Substitutions in a nanobody against a blue-light sensor

Target, the FAD-dependent sensor of blue light from Burkholderiales: MVALSGIAYVSSAVGEQSEEALEDLLLDARQFNHEVGVTGVLLHDEGNFFQYFEGPVDGVREVYNRILKATRHRGIFELFGGTVVRRHFSDWVMGFARAPHSQILKLSQAQWKSVAATLPQGKQAPAGVALLADHWRAIARMA

Starting nanobody: QVQLVESGGGLVQPGRSLRLSCAASGYTVETFGMAWYRQAPGKQRELVASIKYFDITNYADSVKGRFTISRDNGKNTVYLQMNSLKPEDTAVYYCNVQALNYWGQGTQVTVSS

Predicted starting complex, target first:
Amino acid sequence: MVALSGIAYVSSAVGEQSEEALEDLLLDARQFNHEVGVTGVLLHDEGNFFQYFEGPVDGVREVYNRILKATRHRGIFELFGGTVVRRHFSDWVMGFARAPHSQILKLSQAQWKSVAATLPQGKQAPAGVALLADHWRAIARMA
Amino acid sequence: QVQLVESGGGLVQPGRSLRLSCAASGYTVETFGMAWYRQAPGKQRELVASIKYFDITNYADSVKGRFTISRDNGKNTVYLQMNSLKPEDTAVYYCNVQALNYWGQGTQVTVSS
Repeated sequence: MVALSGIAYVSSAVGEQSEEALEDLLLDARQFNHEVGVTGVLLHDEGNFFQYFEGPVDGVREVYNRILKATRHRGIFELFGGTVVRRHFSDWVMGFARAPHSQILKLSQAQWKSVAATLPQGKQAPAGVALLADHWRAIARMA
Repeated sequence: QVQLVESGGGLVQPGRSLRLSCAASGYTVETFGMAWYRQAPGKQRELVASIKYFDITNYADSVKGRFTISRDNGKNTVYLQMNSLKPEDTAVYYCNVQALNYWGQGTQVTVSS
């Protein structure tokens, strides 16, 4: 059995945010995340990032270290870090979507403040993970 | 109910050391980012040190090299080791659970000859 960790954070975007610049960022991140077994989603409005990612403890640590050193954003605010009992986004090495600012705000204010998010009984997903999963499933069906 | 209780403050001479403790109840210190802030009279509260998941730490420039944040998950406690104290470090020190925005009551640190 592989112990799993998950991390959620918000940050402020820095620098050019053109489609090409974001595609380059995603290409490097997806390659590394694949190599270390990390899955998750990244959302972007016109000034902020939200990301949730999950995977083996060592892989999540390596990805988080890269995120913390990255220059494409600043003001990283950790919403959640901890053990997770299962993957919630196993099909997505790093899913990406633009999102309204209101959605990112909703996620940053959600379940990540719930004490229940720190007591995983296998039956209680943090409310923010559930909200993100519902939103992501809606996006995936629109294609 | 989350409670944070700071302790370990006091009056010390410059150059000496103190260790502050922040004992948490109702929540596990491992899961959420923790921070120490300080507020001197007439000044804004400022971040001193923070500790994230995987024990990733960050420090204000004014304390880097002198202060160390750590946690003991077995005692559900976060610490701030303060070495080489200066009069400028005089303040009320608060611990905080960043994502939950919970604060302790504060502990006074006074550095004076």

The target site combined a helical face (V57, V60, R61, Y64, N65, L68), strand residues (S5, I7, F77 to T83) and loop residues (I76, K113, S114). Numbering ran sequentially along each chain, without an antibody scheme. All structures and outcomes here were computed, and none was measured.

The first candidate carried V29E in CDR1, where valine had no steady target contact. Predicted affinity rose, and the candidate became the current lead. E29 had no steady partner either; binder Y27 reached target V115 while binder T31 left target F80. These contacts did not explain the gain.

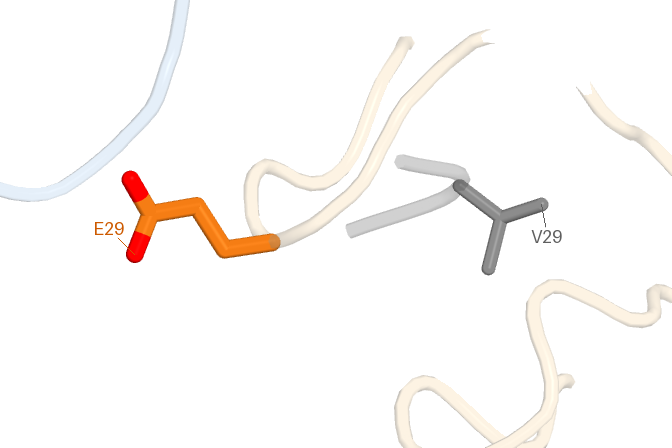
V29E, with no target residue near enough to draw; close-ups show old side chains in gray, new ones in orange and target residues in blue. In every panel, a dashed line is a polar contact in that particular model; a bond that most other predictions lack is treated as absent in the text.

Next came Y53H+A99S. In CDR2, Y53 had hydrogen-bonded to target S5, packed against S5, I7, G81 and G82, and made a backbone hydrogen bond to E78. In CDR3, A99 had touched target L79. The pair was predicted to be severely damaging, and the complex could not be modelled reliably. Both replacements were more polar, which may have suited these largely nonpolar contacts poorly.

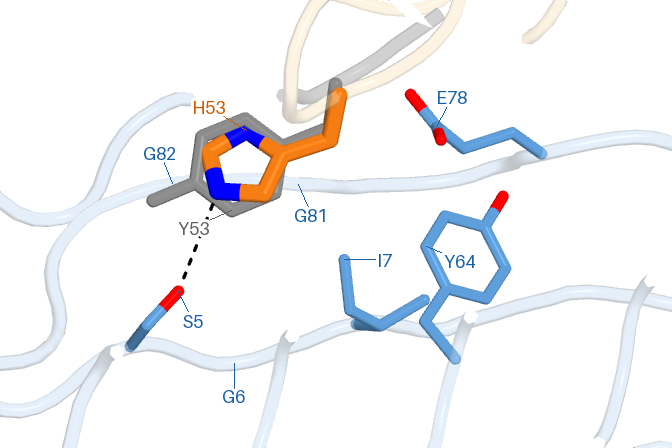
Y53H beside target S5, I7, E78, G81 and G82.

K52F replaced a CDR2 lysine lying against target L68 and E78. The modelled interaction got stronger, and the substitution was kept. F52 retained both partners and added target Y64. As the pose shifted, binder I56 reached target N65, while binder Y53 and Y27 lost target S5 and V115, respectively. A ring probably filled this hydrophobic patch better than a flexible, charged chain.

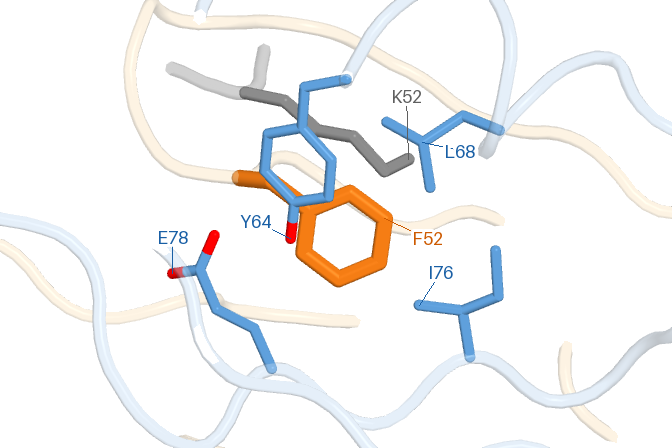
K52F among target Y64, L68, I76 and E78.

Q98W+A99V+L100N altered CDR3. Q98 had rested on target F77, A99 had grazed F77 to L79, and L100 had no steady partner. The set was predicted to be tolerated, with no clear gain, and was not kept. W98 added target E78, V99 only brushed L79, and N100 stayed free. The loop apparently had room for extra bulk.

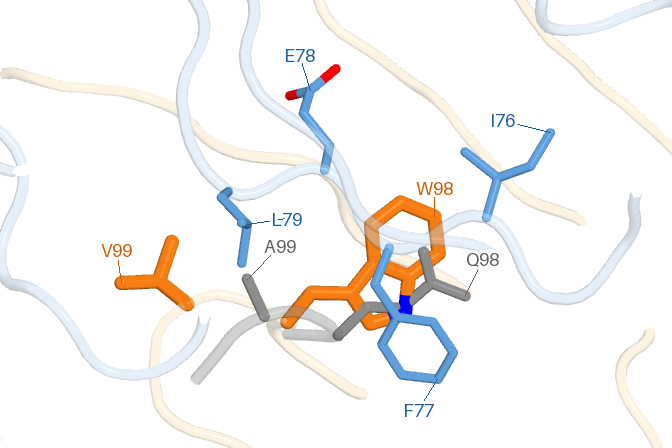
Q98W and A99V near target F77, E78 and L79.

T31E changed a CDR1 threonine that only grazed target G81. Predicted affinity was essentially unchanged, so the current lead stood. E31 hydrogen-bonded to target K113 through backbone, with no salt bridge to exploit the new charge.

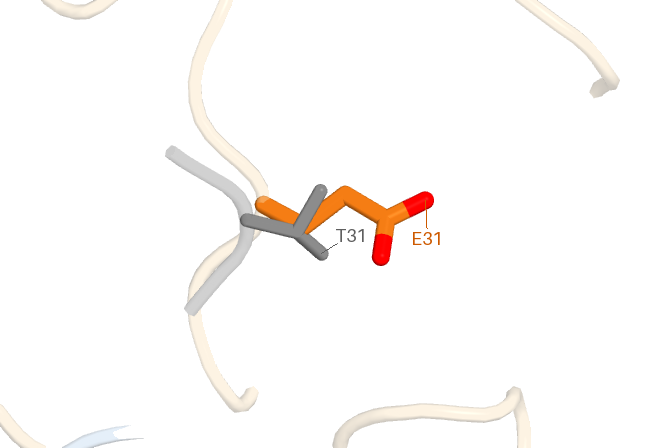
T31E, with no target residue close enough to show.

In Y53D+L100G, the tyrosine had covered target I7, G81 and G82, while the leucine had been free. Predicted affinity fell. D53 kept I7 and the backbone bond to E78 but lost both glycines, and in the shifted pose target Y64 touched binder F54 instead of I56. The aspartate also sat close to target E78, so repulsion and lost packing were likely costs, although G100 was not tested alone.

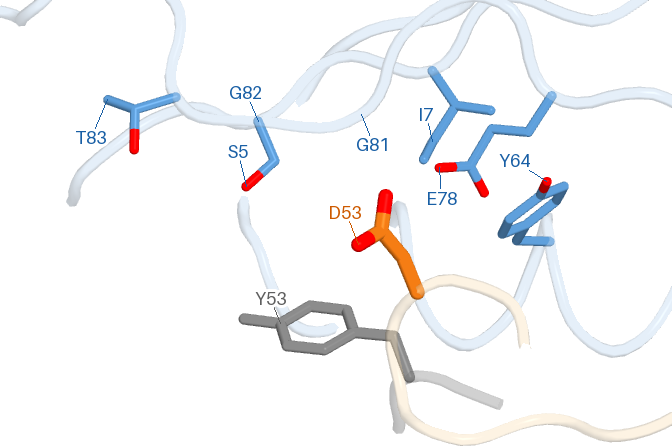
Y53D near target I7, E78, G81 and G82.

G33A+Y53F changed that same tyrosine and a CDR1 glycine with a backbone hydrogen bond to target E78. The pair was predicted to be advantageous and entered the current lead. A33 packed against E78 in place of that bond, F53 preserved the tyrosine's contacts, and binder T31 gained a backbone bond to target K113. The added methyl may have filled a small gap, and the hydroxyl seemed dispensable, but their effects could not be separated.

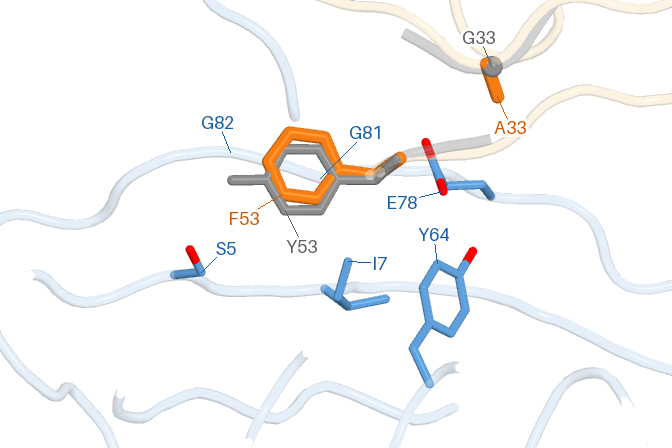
G33A and Y53F with target I7, Y64, E78, G81 and G82.

For E30D+Q98M, the outgoing CDR1 glutamate had touched target S114 and the glutamine target F77. Predicted affinity was higher, and both substitutions were carried forward. D30 only skimmed target K113 and S114, while M98 spanned F77 and E78. Methionine's flexible, nonpolar chain plausibly suited this surface, though W98 had reached the same residues without a net gain, and D30 may have contributed.

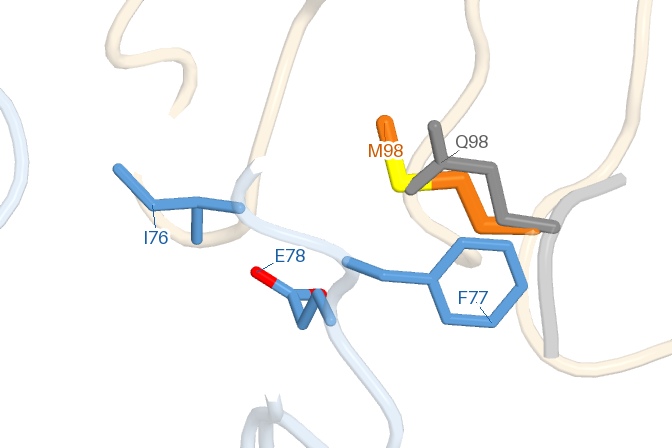
Q98M beside target I76, F77 and E78.

I56R+M98I replaced an isoleucine set against target Y64, N65 and L68, and the methionine on F77 and E78. The modelled interaction got far weaker, with no dependable placement of the binder. Arginine may have brought unwelcome charge to a hydrophobic patch near target R61, or branched isoleucine may have lacked methionine's reach.

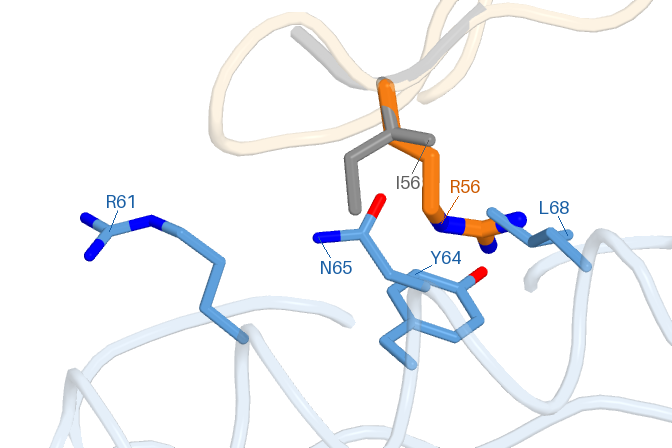
I56R against target R61, Y64, N65 and L68.

In F52I+A99L, the phenylalanine had contacted target Y64, L68 and E78, and the alanine L79. Predicted affinity fell sharply. I52 lost E78, and as the pose moved, binder A33 and M98 lost it too, while I56 left target N65. L99 added target F77 and binder F53 reached target S5, evidently without compensating. Removing the ring, enlarging position 99, or both seemed to unseat the binder from E78.

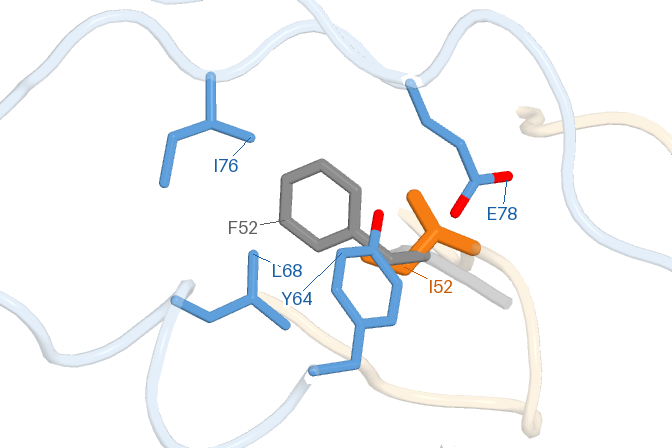
F52I among target Y64, L68, I76 and E78.

F53Q+F54L exchanged neighboring CDR2 rings, the first lying on target I7, G81 and G82, the second on V57, V60 and R61. This was expected to hurt greatly. Q53 hydrogen-bonded to the G81 backbone and touched E78 but lost G82; L54 lost V57, and binder I56 reached target R61. A new polar bond apparently could not replace broad aromatic packing.

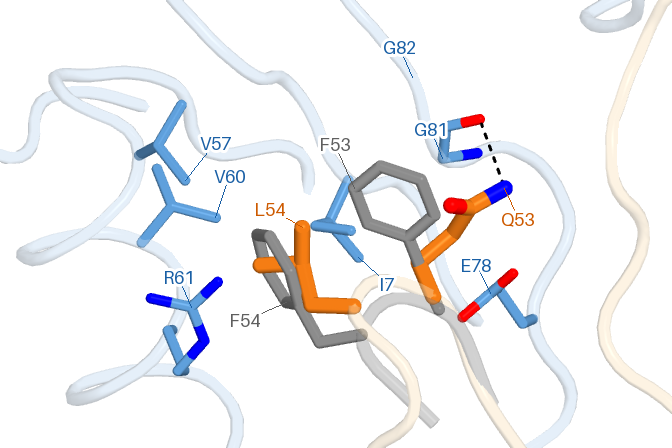
F53Q and F54L with target I7, V57, V60, R61, E78, G81 and G82.

F52Y+I56V+M98A changed both residues covering target Y64 and L68, plus the methionine on F77 and E78. Predicted affinity was much lower. In a shifted pose, Y52 hydrogen-bonded to the backbones of target I76 and E78 and packed on F77 and E78, but left Y64 and L68. V56 kept only L68, and A98 only F77. The hydroxyl may have drawn the ring off the helix just as the shorter side chains gave up coverage.

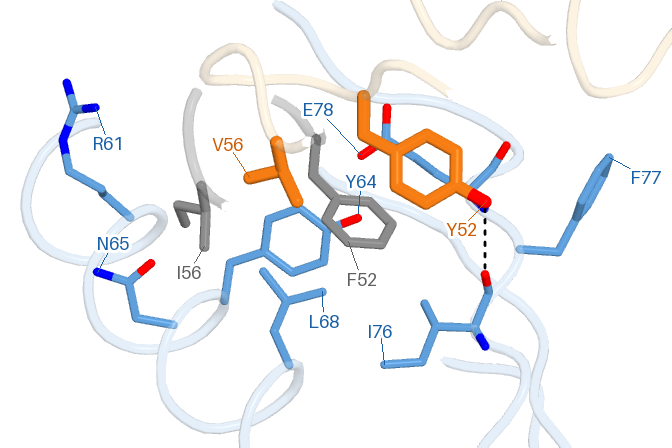
F52Y and I56V near target Y64, N65, L68, I76, F77 and E78.

F52N+F54Y replaced the rings on target Y64, L68 and E78 and on V57, V60 and R61. The modelled interaction became much weaker. N52 hydrogen-bonded to E78 but abandoned Y64 and L68. Y54 kept its helical partners and added hydrogen bonds, including to target S5 and the G6 backbone. However, the pose shifted, and binder F53 lost target I7 and its backbone bond to E78. Polar additions again seemed a poor trade for the established packing.

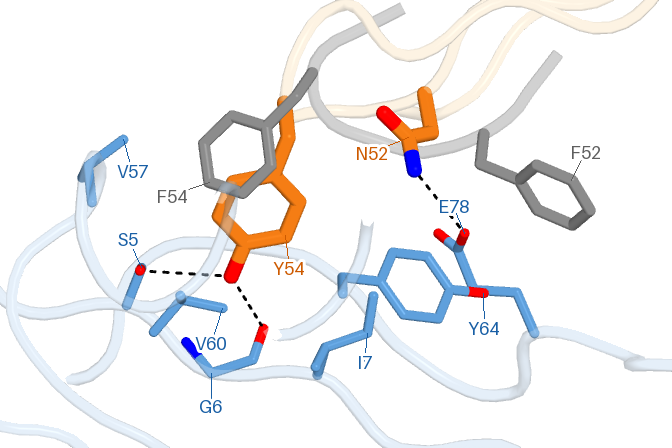
F52N and F54Y with target S5, G6, I7, V57, V60, Y64 and E78.

In F52L+F53Y, the old rings had rested on target Y64, L68 and E78 and on I7, G81 and G82, respectively. Predicted affinity was lower. L52 held only E78, and the pose moved, separating binder I56 from target N65 and binder M98 from target E78. Y53 kept the ring contacts and hydrogen-bonded to target S5. Since earlier leads had accommodated Y53, leucine was the likelier cause.

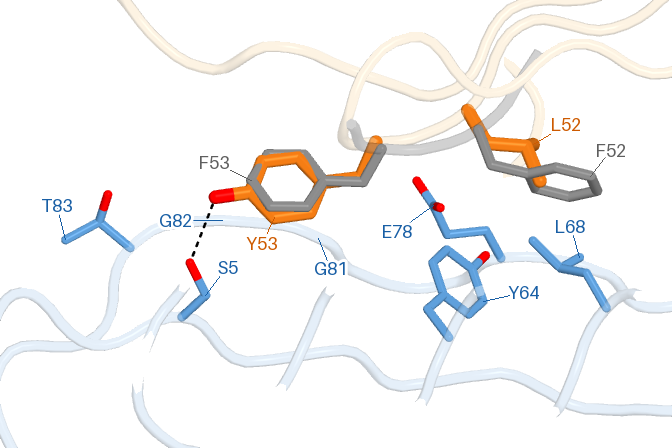
F52L and F53Y near target S5, Y64, L68, E78, G81 and G82.

F53L+I56T+M98G altered the residues on target I7, G81 and G82, on Y64, N65 and L68, and on F77 and E78. The combination was predicted to be highly damaging, leaving the binding geometry uncertain. Each replacement removed nonpolar surface, a plausible shared cause.

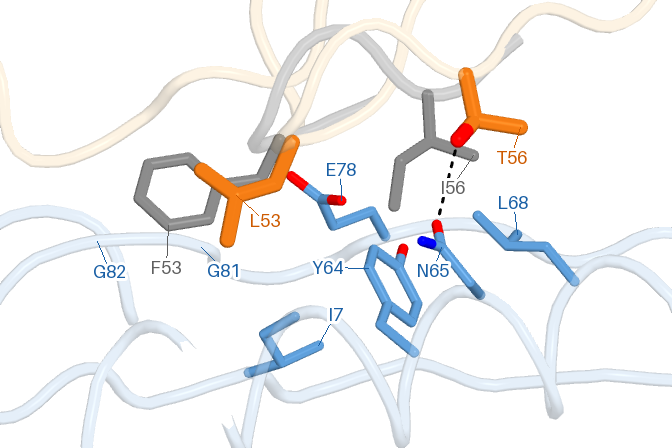
F53L and I56T with target I7, Y64, N65, L68, G81 and G82.

F54S alone changed the ring lying on target V57, V60 and R61. Predicted affinity dropped steeply, and no trustworthy complex emerged. Serine was presumably too small and polar to cover the valines, marking F54 as an anchor.

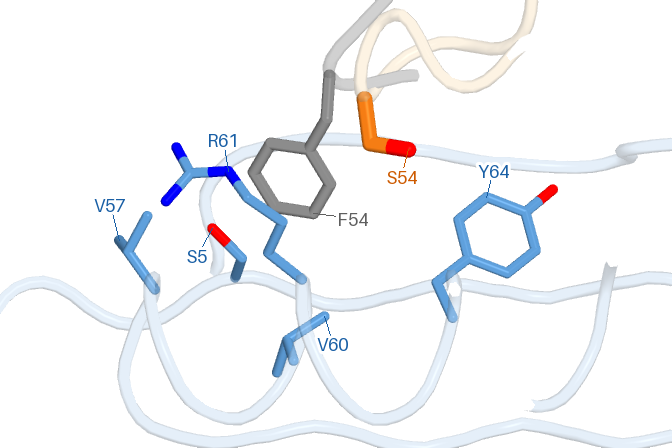
F54S facing target V57, V60 and R61.

In M34S+F53Y+L100G, the CDR1 methionine had no steady target contact, the phenylalanine covered target I7, G81 and G82, and the leucine grazed V115. The set was expected to help and became the current lead. Y53 kept the same contacts, and neither S34 nor G100 engaged the target. Binder E29 reached target K113, and binder T31 hydrogen-bonded to target E78 and packed against F80, while binder A99 left target L79. CDR1 may have settled more favorably, but no single substitution could be credited.

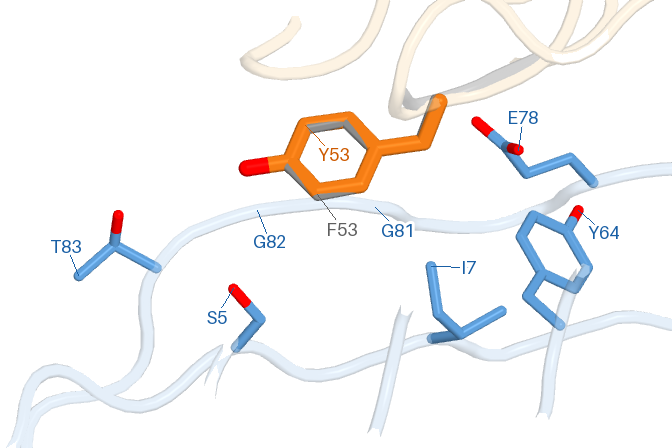
F53Y beside target S5, I7, E78, G81 and G82.

A33I enlarged the alanine packed against target E78. The modelled interaction weakened greatly. I33 found no steady partner, and the shifted pose cost binder T31 its contacts with target E78 and F80, and binder F52 its contact with target I76. The space apparently admitted a methyl but not a bulky branched chain.

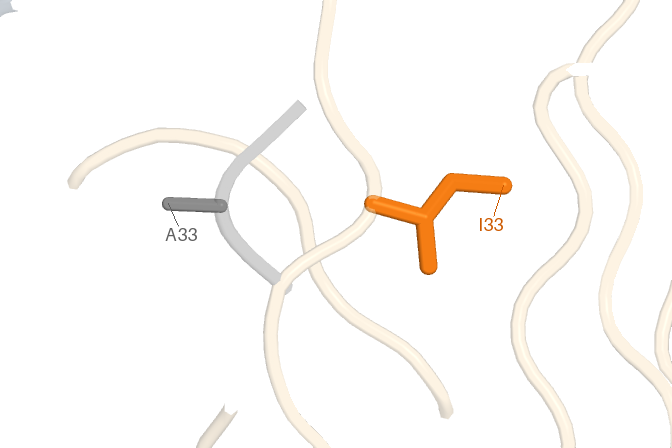
A33I, with no target residue within drawing range.

The best design carried V29E+E30D+G33A+M34S+K52F+Q98M+L100G. Its interface was confidently modelled, and its predicted affinity was far higher than at the start.

Final nanobody: QVQLVESGGGLVQPGRSLRLSCAASGYTEDTFASAWYRQAPGKQRELVASIFYFDITNYADSVKGRFTISRDNGKNTVYLQMNSLKPEDTAVYYCNVMAGNYWGQGTQVTVSS

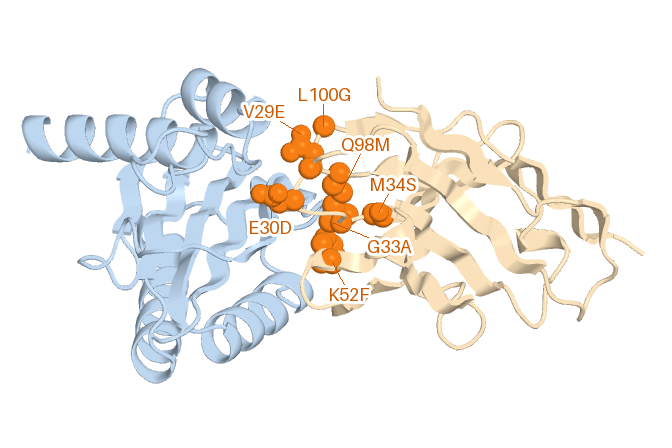
The final complex, with the target in pale blue, the binder in pale orange and side chains differing from the start as orange spheres.

Overall, the predictions favored an interface carried by a hydrophobic CDR2: phenylalanine at 52 against target Y64, L68, I76 and E78; tyrosine or phenylalanine at 53 over I7, G81 and G82; and phenylalanine at 54 on V57, V60 and R61. Isoleucine at 56 on Y64, N65 and L68 and methionine at 98 on F77 and E78 completed the packing, although both were varied only in combinations. In CDR1, the predictions favored a small residue at 33, with T31 hydrogen-bonded to target E78, and glutamate at 29, which ended up against target K113. They disfavored bulk at 33, an acid at 53 beside target E78, shrinking the CDR2 rings, and trading hydrophobic coverage for extra hydrogen bonds.